Editing a minibinder against an EfeO-type cupredoxin-like protein

The target is the EfeO-type cupredoxin-like domain-containing protein of Erwinia typographi.

Target sequence: MPITLTDSGFLPNELTAFAGKKLNIRMTNISSRVAELESYDMKFEKITPQGKTVSVFAGPLRPGKYRFFDDYSLSGYSGWLTVREE

Starting binder: SREAKYARIEELRQQYERVRAAKRAELRRAIADARRARDPQEDAIVLNILLKYRPQFQPIFAEIRELDAQLAQ

Computed backbone of the complex, before any changes:
């Protein structure tokens, strides 16, 4: 599941997936700064240098909504993963 | 007990929030200082702070995952 971090936030900032599957979220940081891809709901924290792509893994997850964010931005940009039953 | 595991997860969530709050406070101060000085090393300073706090999150997440797995049985 690819995402991009820009100076204006995540693209896309809303993702969907099915429950019971391990997920790979790949973030490319094209913002002007170092970033930190973090989620308490999915239990990851990953530092992403400018211009780099990182992968984080989540799940299998139960149905629900899971927030992720860039903790450096301080402006509080968030993204959301909605997990549904198949 | 299941009740004790839920209580421990809540304790760990609060610990995560304390670590994250400390990280964010240090970041705010360092960014403000770097921008006031027009320091070209702002990203390096920020990276060092992020790297310092990263090891504090991993044990918290590992224990929450273990408790979640036990509760799912």
């Amino acid at each position: 599941m690819p995402i991009t971090l820009t100076d204006s936030g995540f693209l896309p900032n809303e993702l969907t997936a099915f429950a019971g599957k391990k997920l790979n979220i790949r973030m490319t940081n094209i913002s002007s700064r170092v970033a930190e891809l973090e989620s308490y709901d999915m239990k990851f924290e990953k530092i992403t240098p400018q211009g780099k792509t990182v992968s984080v893994f989540a799940g299998p997850l139960r149905p629900g909504k899971y927030r992720f964010f860039d903790d450096y931005s301080l402006s509080g940009y968030s993204g959301w993963l909605t997990v549904r039953e198949e | 007990s299941r009740e004790a595991k839920y209580a421990r997860i809540e304790e760990l969530r609060q610990q995560y929030e304390r670590v994250r709050a400390a990280k964010r406070a240090e970041l705010r101060r360092a960014i403000a200082d770097a921008r006031r000085a027009r320091d070209p090393q702002e990203d390096a300073i920020v990276l060092n702070i992020l790297l310092k706090y990263r090891p504090q999150f991993q044990p918290i997440f590992a224990e929450i995952r273990e408790l979640d797995a036990q509760l799912a049985q």

All structures and binding effects described here are computed predictions, and none has been measured.

Design 1. The edits are R20->S and R54->S. In the starting binder, the first parent, R20 touches target F69 and forms a salt bridge with D71, while binder R54 pairs with target E45 and hydrogen-bonds to its backbone. The design ranks far worse. No reliable binding arrangement emerges, perhaps because serines leave both helices short of contact.

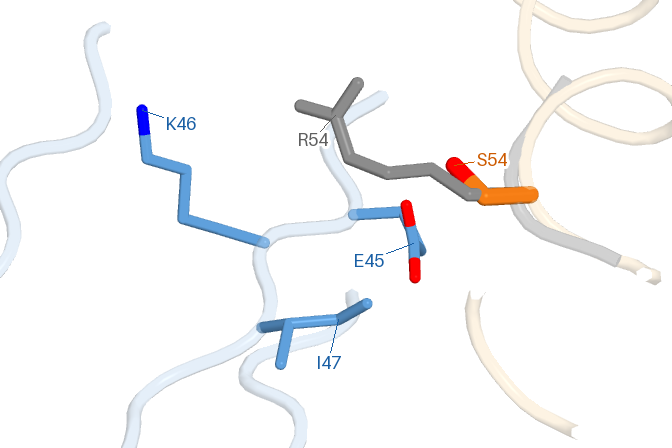
R54->S overlaid on the parent's pose near target E45, K46 and I47, with the old side chain gray, the new one orange and target residues blue. The close-ups each come from a single predicted structure, whose polar contacts are dashed; the description keeps to bonds found in a majority of the models.

Design 2. R20->S now comes with L47->Y. Binder R20 meets target F69 and D71, and binder L47 rests against target I47. This design ranks better and becomes the parent. S20 makes no lasting contact, Y47 keeps target I47, and binder L27 gains target D71. Removing a positive charge near target R67 may help, as may the larger ring, but neither edit is tested alone.

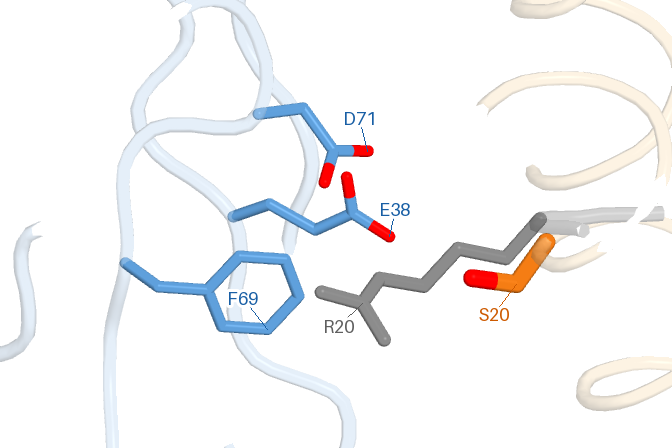
R20->S beside target E38, F69 and D71.

Design 3. K23->H and R24->W alter the first helix, where K23 forms salt bridges with target E36, E38 and D71, and R24 with target D71. The result scores far below the parent and cannot be placed with confidence. This acidic patch probably needs positive charge, which tryptophan and a mostly neutral histidine do not supply.

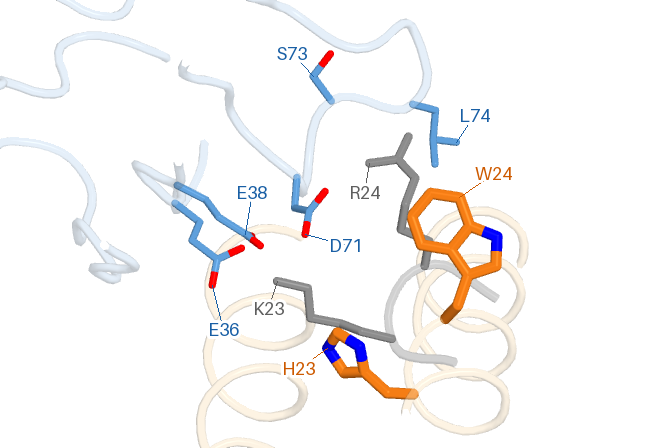
K23->H and R24->W overlaid on the parent's pose near target E36, E38, D71 and L74.

Design 4. I64->V shortens a second-helix side chain that touches target Y40 and K43. The modelled interface deteriorates sharply. V64 retains target K43 but loses Y40, and distant packing by binder L27 and D43 also slips. Isoleucine's extra carbon seems to help seat this end of the helix.

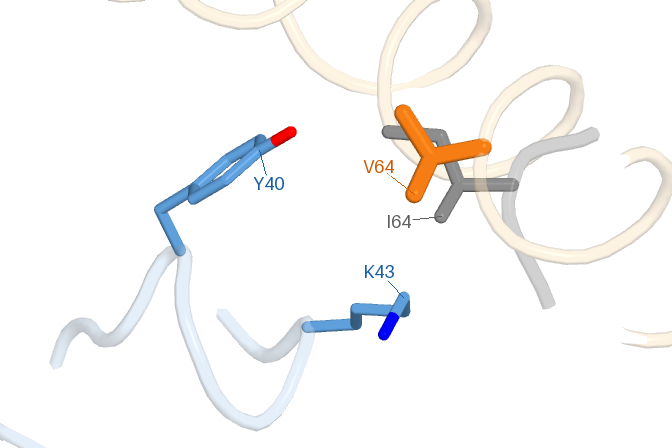
I64->V next to target Y40 and K43.

Design 5. R13->Q replaces a residue lying against target Y40, and F57->D one that grazes target E38 and E45. The pair is computed to be strongly unfavorable, with no dependable placement. Aspartate may be repelled by those glutamates, although losing the arginine could matter too.

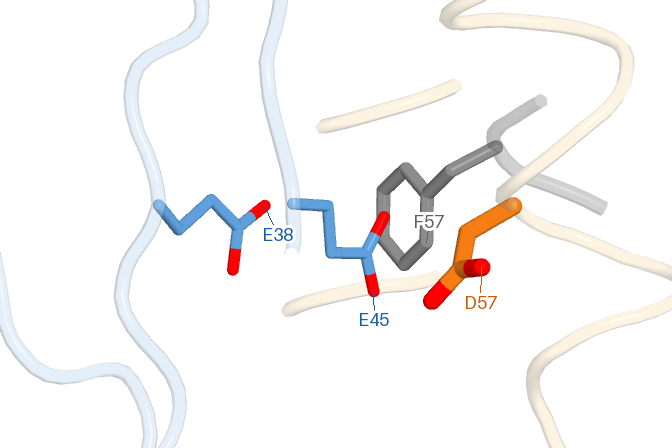
F57->D near target E38 and E45.

Design 6. E42->D and F61->M both fall in the second helix. E42 hydrogen-bonds to target Y72, and F61 nestles among target Y40, K43 and F44. This design ranks far worse, and its bound position is uncertain. Aspartate may be too short for the hydrogen bond, or flexible methionine a poor substitute for the ring.

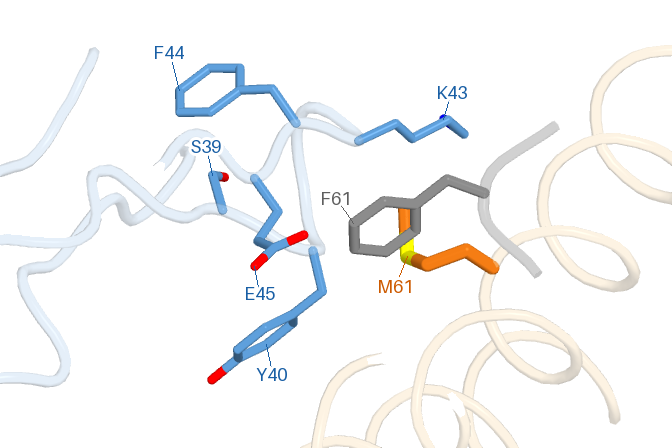
F61->M among target S39, Y40, K43, F44 and E45.

Design 7. R24->N and E42->Q put neutral amides where the parent has a salt bridge to target D71 and a hydrogen bond to target Y72. The design scores below the parent. Q42 preserves its hydrogen bond, whereas N24 only brushes target D71, making the lost salt bridge the likelier cause.

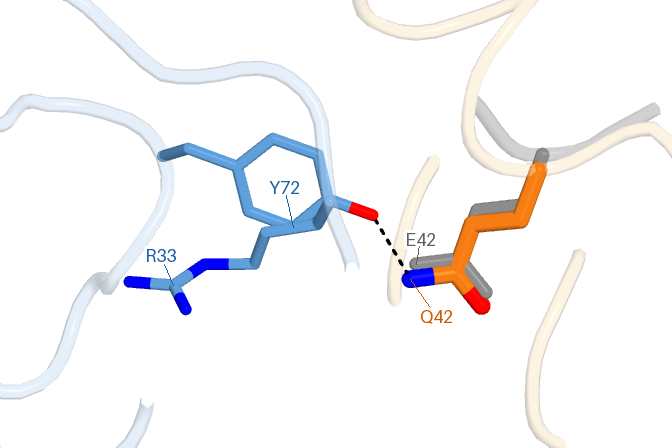
E42->Q beside target R33 and Y72.

Design 8. The edits are K23->R, facing target E36, E38 and D71, and L50->F, against target E36 and I47. Together they are computed to be unfavorable. R23 adds a salt bridge to target E45 and F50 reaches target Y72, but binder positions 23 and 27 stop packing against target D71, and binder I31 leaves target L74. The larger side chains may disturb the surrounding fit.

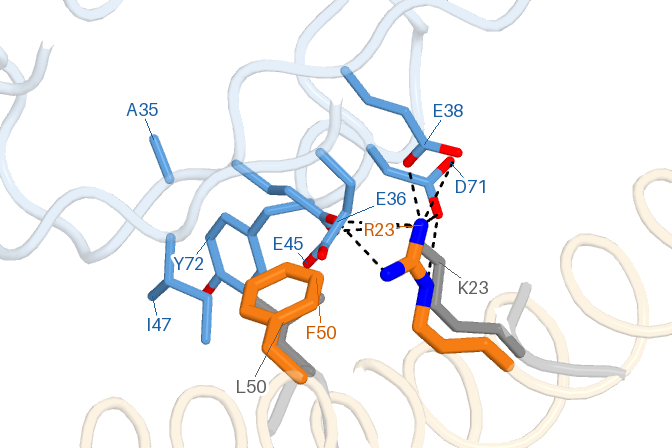
K23->R and L50->F with target E36, E38, E45, I47, D71 and Y72.

Design 9. E42->Q accompanies L50->N. The parent's E42 bonds to target Y72, and its L50 covers target E36 and I47. The design ranks far worse, yielding no trustworthy complex. Since Q42 keeps its bond in design 7, suspicion falls on the polar asparagine in a spot suited to hydrophobic packing.

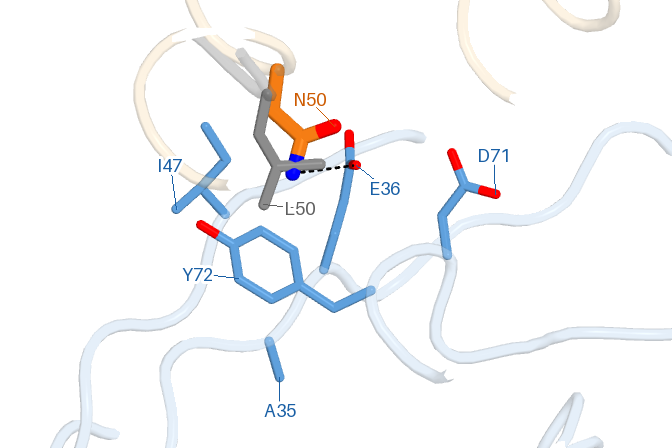
L50->N near target A35, E36, I47, D71 and Y72.

Design 10. I31->F changes a first-helix residue touching target Y72 and L74. The modelled interface deteriorates. F31 keeps both partners and adds target R33, while binder K23 and L27 also gain contacts. These changes do not explain the decline.

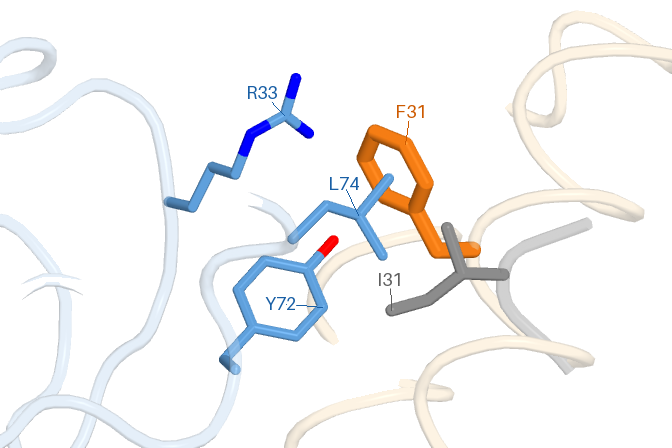
I31->F among target R33, Y72 and L74.

Design 11. R54->Q and F57->I sit midway along the second helix, where R54 forms a salt bridge with target E45 and F57 skims target E38 and E45. The design scores above the parent, and both edits carry forward. Q54 contacts target E45 and I47, and I57 settles against target E45. Binder K23 and Q58 also engage that glutamate, and binder F61 reaches target S39. The smaller pair may let the helix sit closer, though the credit cannot be divided.

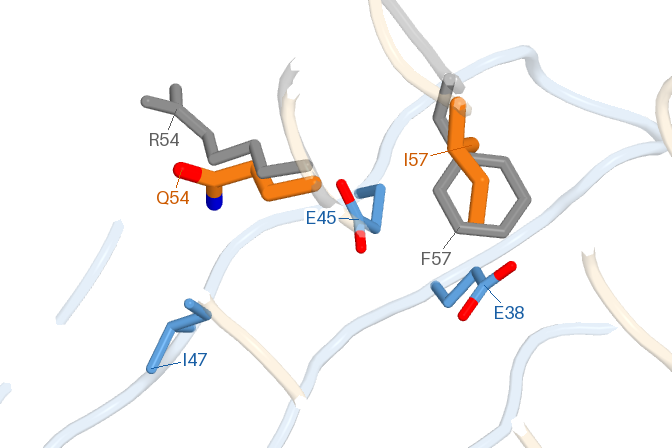
R54->Q and F57->I facing target E38, E45 and I47.

Design 12. R24->N is combined with F61->Y. R24 pairs with target D71, and F61 contacts target S39, Y40, K43, F44 and E45. The combination ranks far worse. N24 hardly reaches target D71, while Y61 hydrogen-bonds to target E38 but leaves S39 and Y40. Binder R13 loses target Y40 too. The drop exceeds that of design 7, which also carries N24, suggesting that the added hydroxyl displaces the ring.

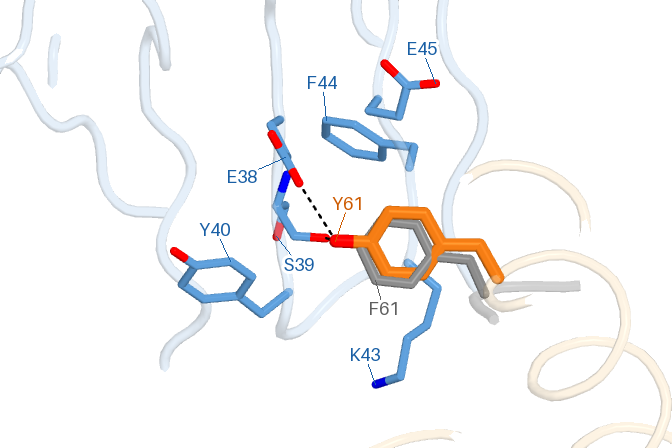
F61->Y among target E38, S39, Y40, K43, F44 and E45.

Design 13. R13->L edits the first helix where arginine lies against target Y40. It scores far below the parent, with no reliable docking. Arginine's reach and its ability to stack a charged group on an aromatic ring may both matter, and leucine offers neither.

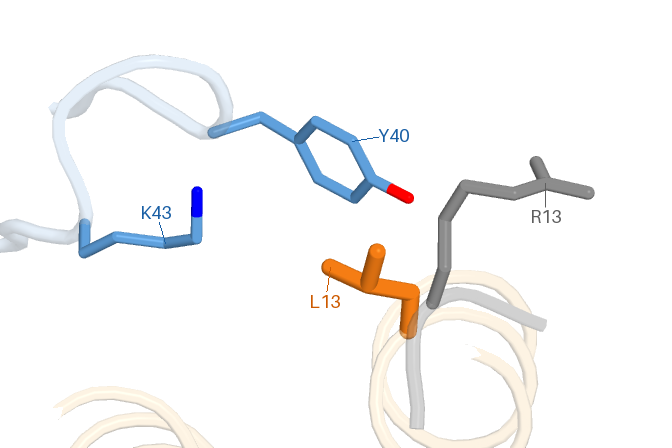
R13->L near target Y40 and K43.

Design 14. R24->Y replaces the arginine that forms a salt bridge with target D71. The modelled interface improves, making this the parent. Y24 hydrogen-bonds to target D71 and S75 and lies against D71 and L74. Binder L27 also gains target L74, although binder I31 loses it. Tyrosine apparently repays the lost charge with reach and packing that asparagine lacks.

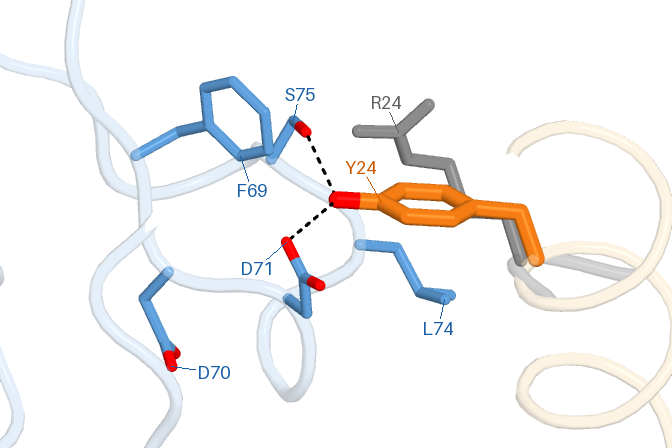
R24->Y beside target F69, D70, D71, L74 and S75.

Design 15. E42->V and D43->S lie early in the second helix. E42 touches and hydrogen-bonds to target Y72, while D43 contacts target R33 and V34 and bonds to the latter's backbone. The edits are computed to be highly unfavorable. Both new side chains only graze those partners, so the missing hydrogen bonds are a likely cause. Binder Y24 also loses its bond to target S75.

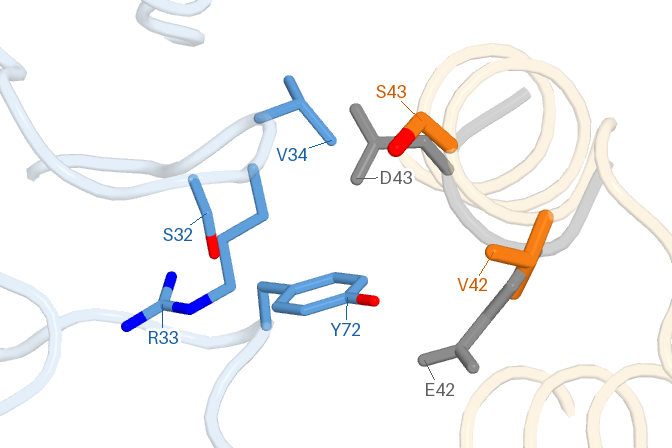
E42->V and D43->S near target S32, R33, V34 and Y72.

Design 16. L27->W changes a residue resting on target D71 and L74, and D43->E one that touches target R33 and bonds to the V34 backbone. The design ranks far worse and finds no convincing placement. Tryptophan may crowd the interface, or glutamate may overshoot the backbone bond.

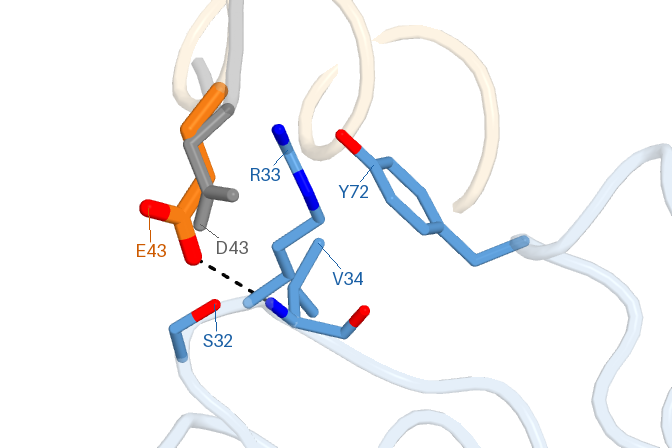
D43->E near target S32, R33, V34 and Y72.

Design 17. R13->L is applied to the parent carrying Y24, in which R13 still touches target Y40. It scores far below that parent, and its bound position is unresolved. As in design 13, leucine seems unable to replace arginine against the ring.

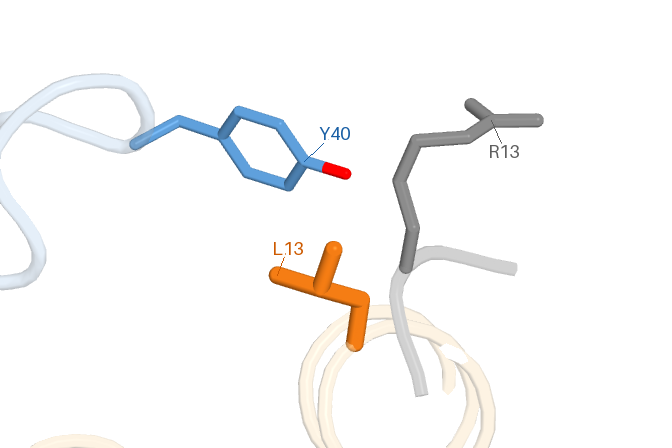
R13->L beside target Y40.

Design 14 is the best overall, carrying R20->S, R24->Y, L47->Y, R54->Q and F57->I. It ranks far better than the start, and its interface is predicted with confidence.

Final binder: SREAKYARIEELRQQYERVSAAKYAELRRAIADARRARDPQEDAIVYNILLKYQPQIQPIFAEIRELDAQLAQ

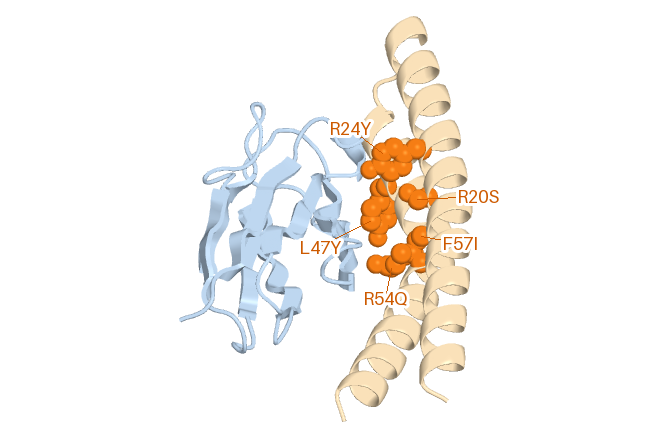
The whole final complex, with the target pale blue, the binder pale orange and side chains that differ from the start as orange spheres.

On the binder's first helix, the predictions favor lysine at 23 facing target E36, E38, E45 and D71, tyrosine at 24 for hydrogen bonds and packing around target D71, L74 and S75, and isoleucine over phenylalanine at 31. Around target Y40, they favor the binder's long R13, aromatic F61 and hydrophobic I64, with single edits supporting positions 13 and 64.

Paired edits give less certain guidance. They favor binder E42 and D43 for hydrogen bonds to target Y72 and the V34 backbone, leucines at binder positions 27 and 50, S20 with Y47, and Q54 with I57. The predictions argue against losing the positive charge at 23, placing an acid at 57, shortening 42, 43 or 64, making 50 polar, and adding bulk at 27, 31 or 50, even when a larger side chain touches more of the target.